# Mutating a minibinder against UPF0237 protein CME06_16130

The target is UPF0237 protein CME06_16130, from the FCB group.

Target sequence: MSHRVIITALGRNAPGIASGVTGALADVGADILDMSQTLLGDFFTMIIVADLSTATIDFGMVQEHLADRGVELGVRIVAQHEDVFRYMHRI

Starting binder: NNKKKKKKKEKEKAKELVKRLGPKALKHFKKELRKFLKELKEEEEGGEDGKKYKKMFSKKELKELMYMIKEYLELLN

Structure prediction before any mutation:
């Protein structure tokens, strides 16, 4: 339950970007639960809900891997734990 | 005519994204869009060494990205 993350990929569209982003997740053994992408002109956006329970590296290293792949692809890739906002709800 | 069709399709795709996300994930997505916009704006204004986004994007591309992000945020409101 606490292994669910939201990945946001943002940048200028180019051939192979969607496969590059999903490939980066596959590299770390993440299980993609849902994804959606859109284009507004040349602006690429992608949101992925993934489960990291099968990941081969920890969350910090997943973040670093995705960021490095993002530089290669020309996109900003960030992962955030979905659970971070549950504690704000209790206040 | 073709421009109107393309823009209508892009709006429909954006609305589908909002629908699938739910309010929590949508809030995160909008936060990340604003954060990216702020980062791009700081890189454009700063003009300093070691700029990450200037290695990824030309000056013209930075301006185009900032415009597109603002337009997308308007669609999500």
């Amino acid at each position: 339950m606490s292994h669910r993350v939201i990945i946001t990929a943002l940048g200028r569209n180019a051939p192979g970007i969607a496969s590059g982003v999903t490939g980066a997740l596959a590299d770390v053994g993440a299980d993609i639960l849902d994804m959606s992408q859109t284009l507004l002109g040349d602006f690429f956006t992608m949101i992925i809900v993934a489960d990291l329970s099968t990941a081969t590296i920890d969350f910090g290293m997943v973040q670093e891997h995705l960021a490095d792949r993002g530089v290669e692809l020309g996109v900003r890739i960030v992962a955030q734990h979905e659970d971070v906002f549950r504690y704000m709800h209790r206040i | 005519n073709n421009k109107k069709k393309k823009k209508k399709k892009e709006k429909e795709k954006a609305k589908e994204l909002v629908k699938r996300l739910g309010p929590k994930a949508l809030k995160h997505f909008k936060k990340e869009l604003r954060k990216f916009l702020k980062e791009l704006k700081e890189e454009e204004e700063g003009g300093e060494d070691g700029k990450k986004y200037k290695k990824m994007f030309s000056k013209k591309e930075l301006k185009e990205l900032m415009y597109m992000i603002k337009e997308y945020l308007e669609l999500l409101n």

Every structure and outcome here comes from prediction rather than measurement.

## R20K and F36L

Q: With the starting binder as the reference, what do R20K and F36L do?

A: The design scores below the reference, and its placement is uncertain. Binder R20 only grazes the target, whereas F36 in helix 2 rests against target L10 and R76. Losing that broad ring seems the likelier cost, though the mutations are not separated.

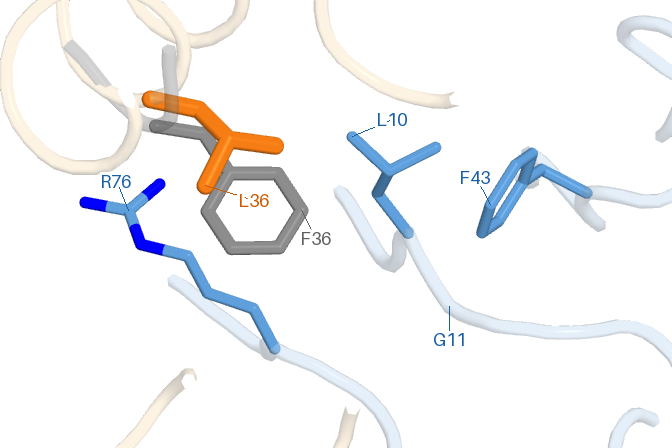
F36L, with the old side chain in gray, the new one in orange, and target L10, G11, F43 and R76 in blue. Each close-up shows one of several predicted models, with close polar atoms joined by dashes; some don't hold up in repeat predictions, and the text doesn't count them.

## R20T, H28Y and I69F

Q: How do R20T, H28Y and I69F fare together?

A: They score about level with the reference and are not kept. Binder F69 reaches beyond target F43 to L10, L40 and T45, but Y28 lacks histidine's hydrogen bond to target Q80. The binder also shifts, parting its E10 from target L40 and G41. Gains and losses may cancel.

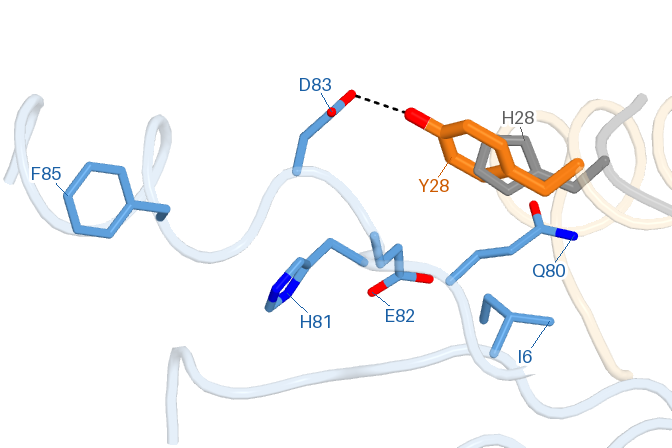
H28Y near target I6, Q80 and F85.

## F57Y

Q: What happens when F57Y adds a hydroxyl to a binder loop?

A: This design scores above the reference and replaces it. Binder F57 simply lies against target G74, while Y57 hydrogen-bonds to the backbone of target R12 and G74. Tyrosine probably suits this spot because it keeps the ring and offers those backbone groups a polar partner.

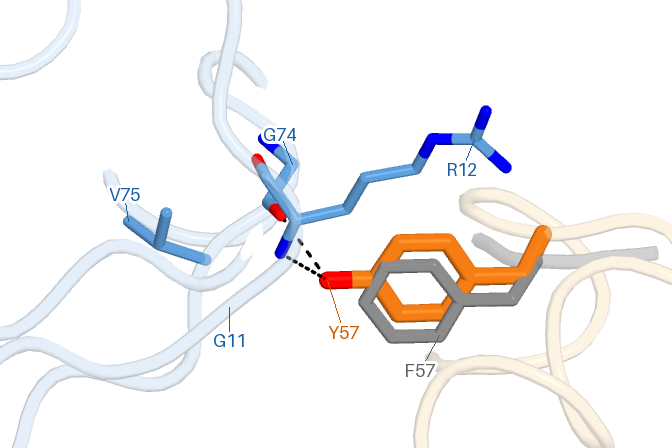
F57Y beside target G11, R12, G74 and V75.

## K35E

Q: Does reversing a charge with K35E matter?

A: The score is essentially unchanged, so K35 stays. Glutamate could in principle attract target R76, but both side chains only brush it, and no salt bridge forms.

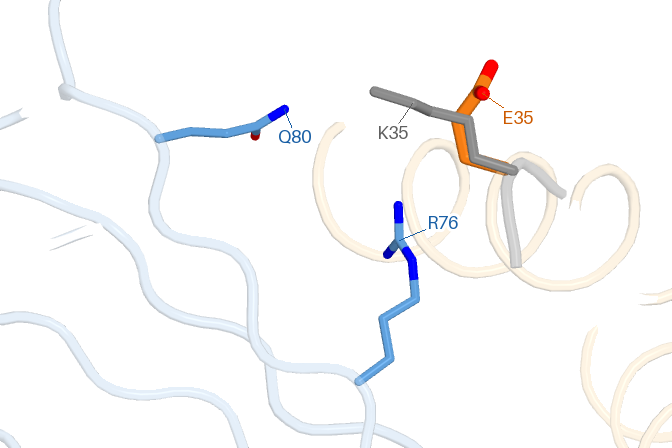
K35E with target R76 and Q80.

## F29I, Y53H, I69Q and L75V

Q: What comes of combining F29I, Y53H, I69Q and L75V?

A: The design falls far below the reference, with no reliable docking. Binder F29 normally covers T8, L10, T45 and I47 on the target's strands, and binder I69 meets target F43. Shrinking the first and making the second polar plausibly disrupts this largely nonpolar interface. Binder Y53 and L75 have little contact to lose.

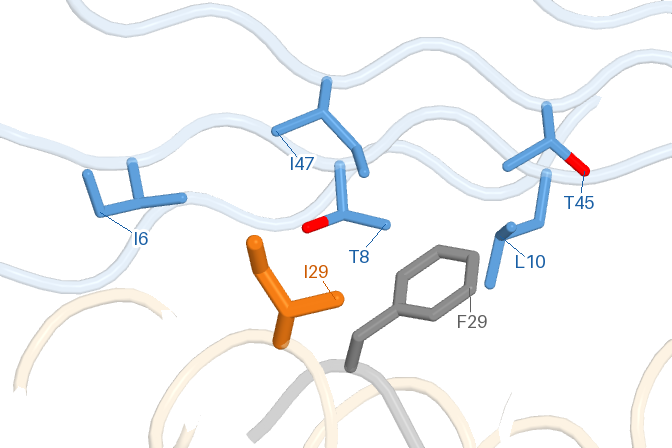
F29I among target T8, L10, T45 and I47.

## F36W and E39L

Q: How does helix 2 take F36W and E39L?

A: The pair scores below the reference. Binder W36 still meets target R76 but loses phenylalanine's contacts with L10 and G11, and binder L39 cannot reproduce glutamate's salt bridge to R76. The binder shifts as well. Either the bulkier ring or the missing charge could be responsible.

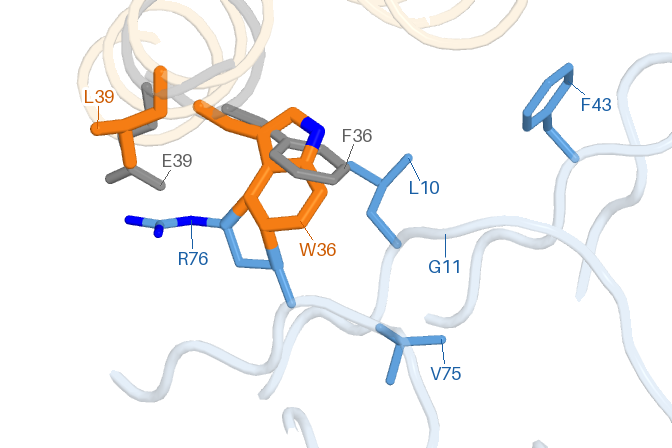
F36W and E39L near target L10, G11 and R76.

## F29T, F36E, Y53D and Y72R

Q: What if F29T, F36E, Y53D and Y72R exchange aromatic rings for polar side chains?

A: The result is far below the reference, and no clear binding position emerges. In the reference, binder F29 and F36 share target L10, while Y72 covers target L40, F43 and T45. Polar groups are costly to bury against such surfaces, which likely contributes.

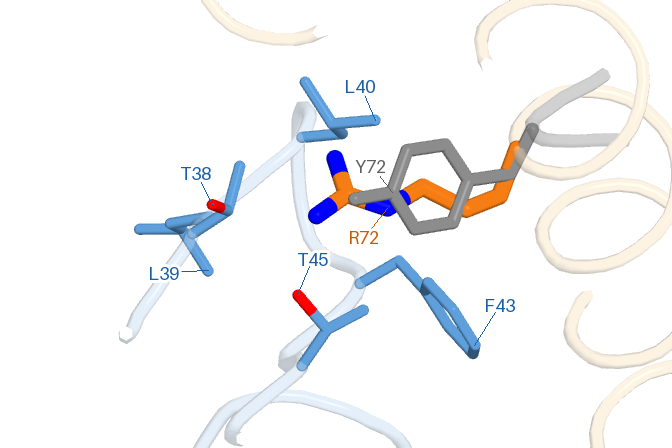
Y72R, with the variant laid onto the earlier design's pose, near target L40, F43 and T45.

## K24Y, F29L, F36R and L75R

Q: Where do K24Y, F29L, F36R and L75R leave the design?

A: It scores far below the reference and cannot be placed dependably. The binder again gives up both rings over target L10, along with the lysine lying against target R86. The rings are plausible suspects, but no single mutation is isolated.

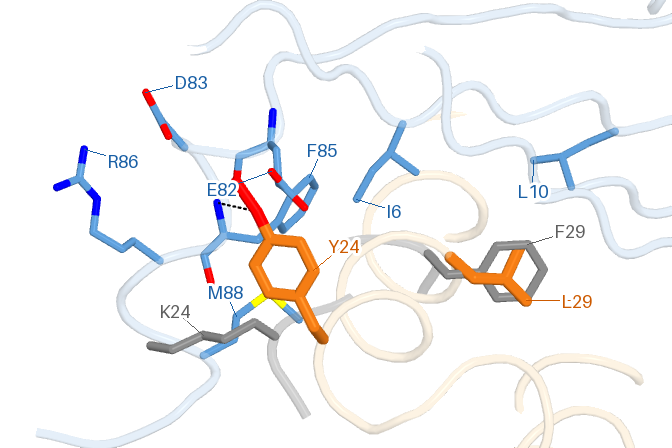
F29L and K24Y with target I6, L10, F85 and R86.

## E10S, F29N, Y57T and E64N

Q: What is the effect of E10S, F29N, Y57T and E64N?

A: Together they score far below the reference, leaving the complex poorly defined. The original residues supply a hydrogen bond to target G41 (E10), nonpolar packing on the strands (F29), backbone hydrogen bonds (Y57) and a salt bridge to target R12 (E64). Several losses may add up.

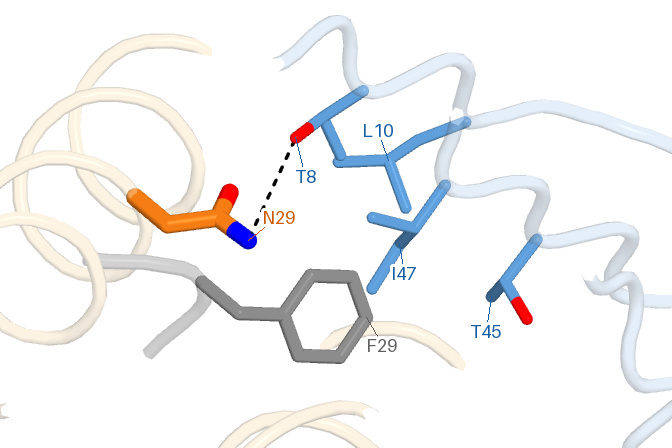
F29N facing target T8, L10, T45 and I47.

## R20S, Y53E and Y72P

Q: How does the binder respond to R20S, Y53E and Y72P?

A: It scores on a par with the reference, which stays. Binder S20 hydrogen-bonds to target S36 in place of arginine's links to D34 and M35, and E53 makes no lasting contact. Binder P72 keeps target L40 but leaves F43 and T45. Proline also tends to disrupt helices, so the contacts do not readily explain this tolerance.

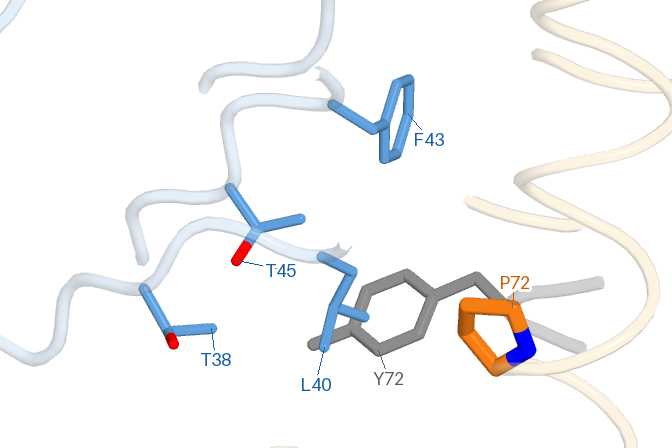
Y72P beside target T38, L40, F43 and T45.

## L17K and Y72I

Q: What do L17K in helix 1 and Y72I in helix 4 produce?

A: The design scores above the reference, and both mutations carry forward. Binder K17 trades leucine's packing against target S36 and I47 for a hydrogen bond to the Q37 backbone. Binder I72 retains target L40 and F43, suggesting that a compact hydrophobe suffices, while binder A14 settles against target T38 and L40. Neither mutation can be credited alone.

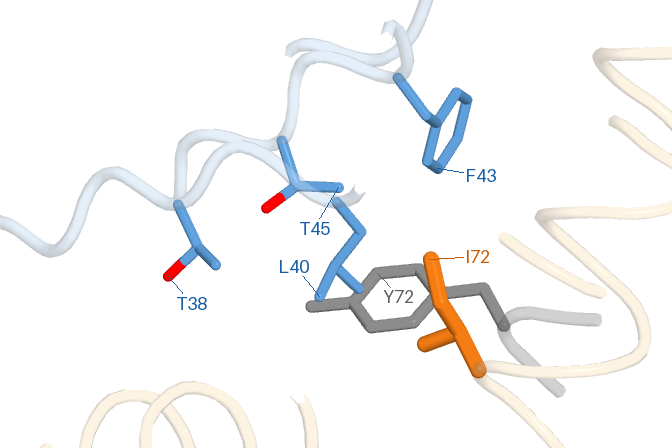
Y72I beside target T38, L40, F43 and T45.

## K13Q, A14V, H28A and K60E

Q: How does a design with K13Q, A14V, H28A and K60E compare?

A: Scoring above the reference, it takes over that role. Binder A28 keeps target I6 but loses Q80, and V14 keeps target T38 but loses L40, which binder K11 now meets. Neither Q13 nor E60 holds a steady contact. These changes offer no clear reason for the gain.

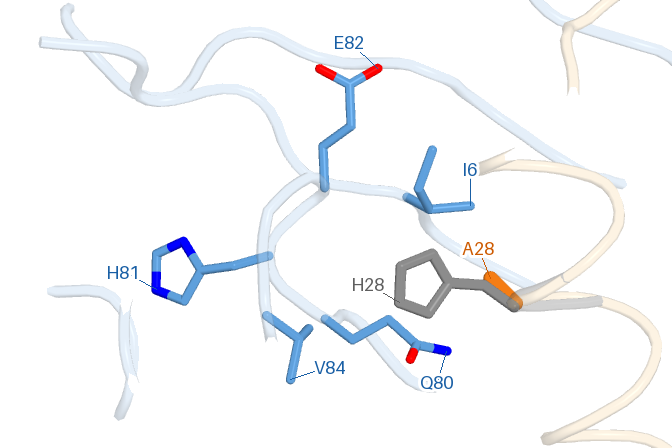
H28A near target I6 and Q80.

## F29L

Q: What does F29L do on its own?

A: It drops the score far below the reference. Binder F29 spans target L10, T45 and I47, whereas leucine reaches only T45. Helix 1 also loses its hydrogen bonds to target G41 and Q37, despite gaining one to L39. Hydrophobicity alone appears insufficient here: the ring's size and flat shape probably matter.

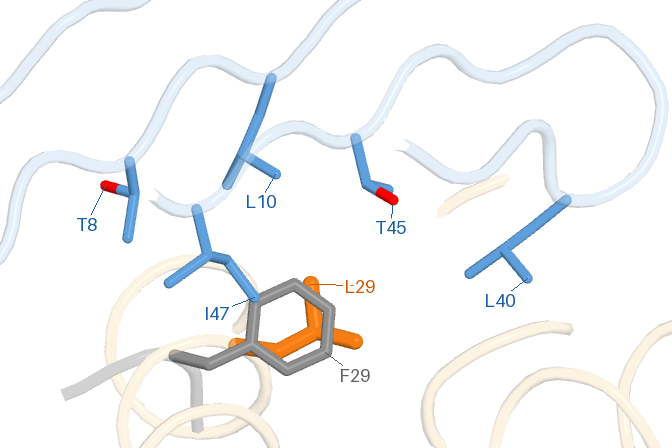
F29L with target L10, L40, T45 and I47.

## F29L and M68F

Q: And if M68F accompanies F29L?

A: This design also scores far below the reference. Binder L29 now touches target T8 and I47 but still misses L10. Binder F68 meets target L40 and F43 just as methionine does, so a ring there evidently does not replace the one at position 29.

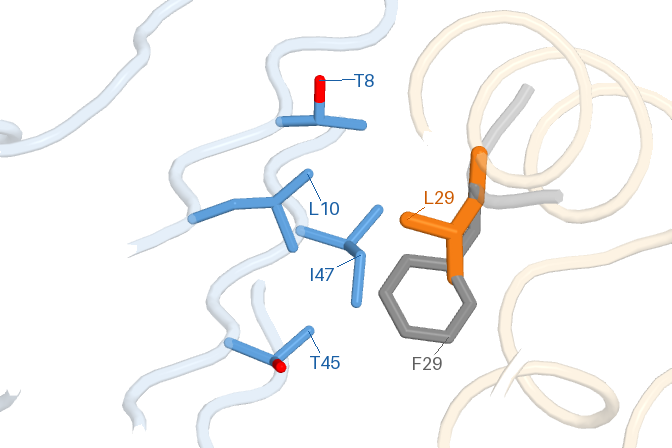
F29L among target T8, L10, T45 and I47.

## V14M, K17M and K31F

Q: What follows from V14M, K17M and K31F?

A: The design scores above the reference and becomes the new one. Binder M17 exchanges lysine's backbone hydrogen bond for packing along target S36, Q37, T38 and I47. Binder F31 lies against target F85 where lysine had bonded to Q80, and M14 stays on target T38. Broader nonpolar coverage may explain the joint gain.

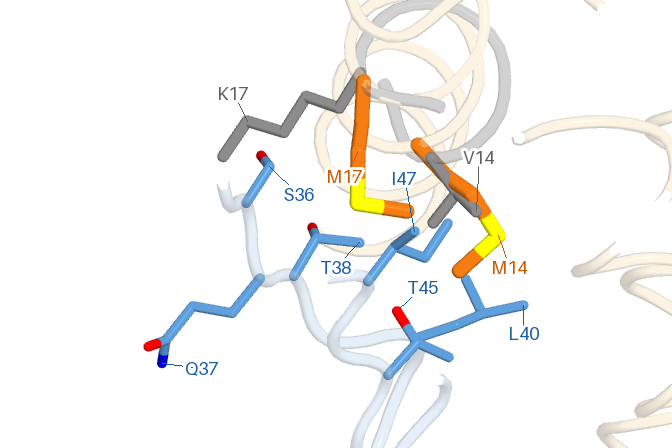
K17M and V14M along target S36, Q37, T38 and I47.

## F29Y, F36L and I72K

Q: How do F29Y, F36L and I72K perform?

A: They score far below the reference. Binder Y29 gains a hydrogen bond to target T45, but neither it nor L36 touches target L10, and binder K72 loses target F43. The new bond apparently cannot offset the lost packing, though each mutation's share is unknown.

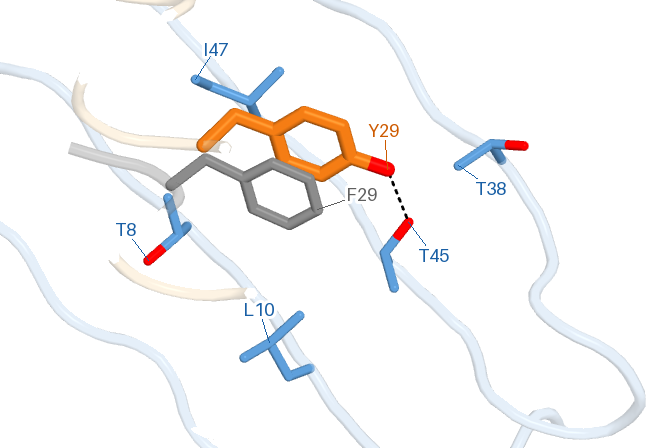
F29Y facing target L10, T45 and I47.

## Q13T and L65V

Q: What changes with the shorter side chains of Q13T and L65V?

A: The design roughly ties with the reference and is not adopted. Binder position 13 only skims target T38 either way. Binder V65 loses target G11 but keeps R12 and F43, which may be enough.

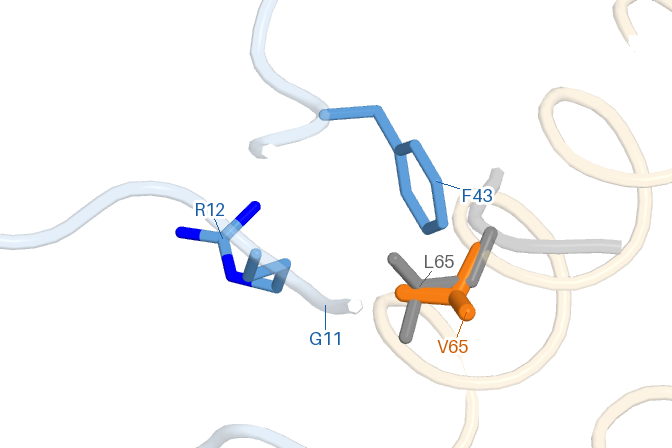
L65V beside target G11, R12 and F43.

## E10T, I72L and N77E

Q: What results from E10T, I72L and N77E?

A: The design scores below the reference and is set aside. Binder T10 keeps target L40 but loses glutamate's contact with L39 and hydrogen bond to the G41 backbone. That is the likeliest cost, since binder L72 retains isoleucine's partners and position 77 has no stable contact.

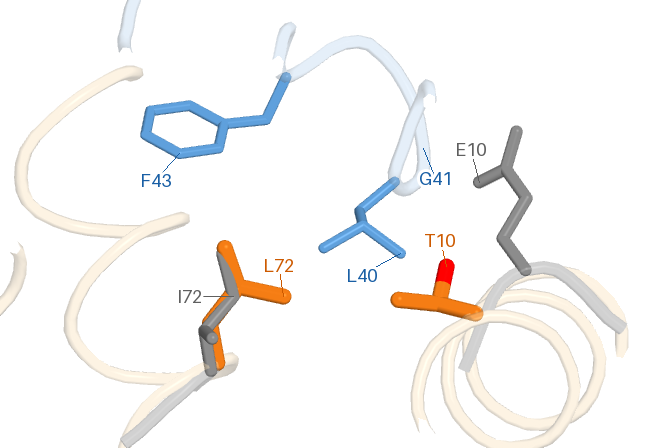
E10T and I72L, with the old binder laid onto the new pose, near target L40, G41 and F43.

## What the predictions favor

The best design is the one that adds V14M, K17M and K31F. It scores far above the start, has a confidently predicted interface, and differs from the start by K13Q, A14M, L17M, H28A, K31F, F57Y, K60E and Y72I.

Final binder: NNKKKKKKKEKEQMKEMVKRLGPKALKAFKFELRKFLKELKEEEEGGEDGKKYKKMYSKEELKELMYMIKEILELLN

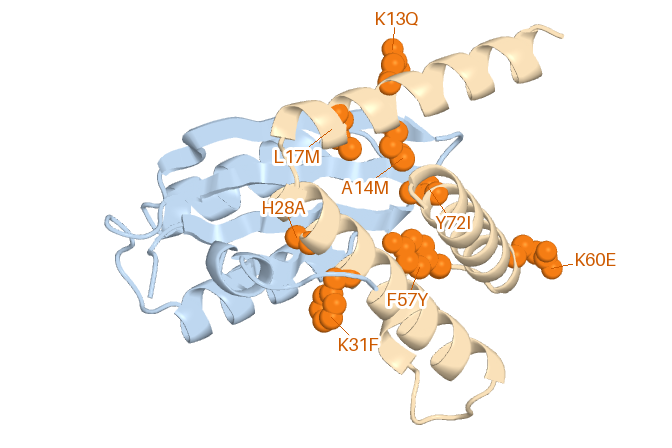
The final complex, with the target in pale blue, the binder in pale orange, and side chains that differ from the start as orange spheres.

The predictions favor a nonpolar face over the target's strands, centered on binder F29 against target L10, T45 and I47. Binder L33 and F36 extend it over target L10 and F43, and L65, M68, I69 and I72 gather around F43. Methionines at binder positions 14 and 17, by target T38, and phenylalanine at 31, by target F85, are favored as a group.

Around this face, polar groups need specific partners. Binder Y57, which bonds to the target G74 backbone, is the one gain traced to a single mutation. Binder E10 bonds to the target G41 backbone, E32 and E39 pair with target R76, and E61 pairs with target R12.

Above all, avoid replacing binder F29, even with leucine. Designs that replace F36, E10 or E39, or put a positive charge at 72, also score lower, although always alongside other mutations. Binder positions 65 and 72 are more forgiving and accept compact nonpolar side chains.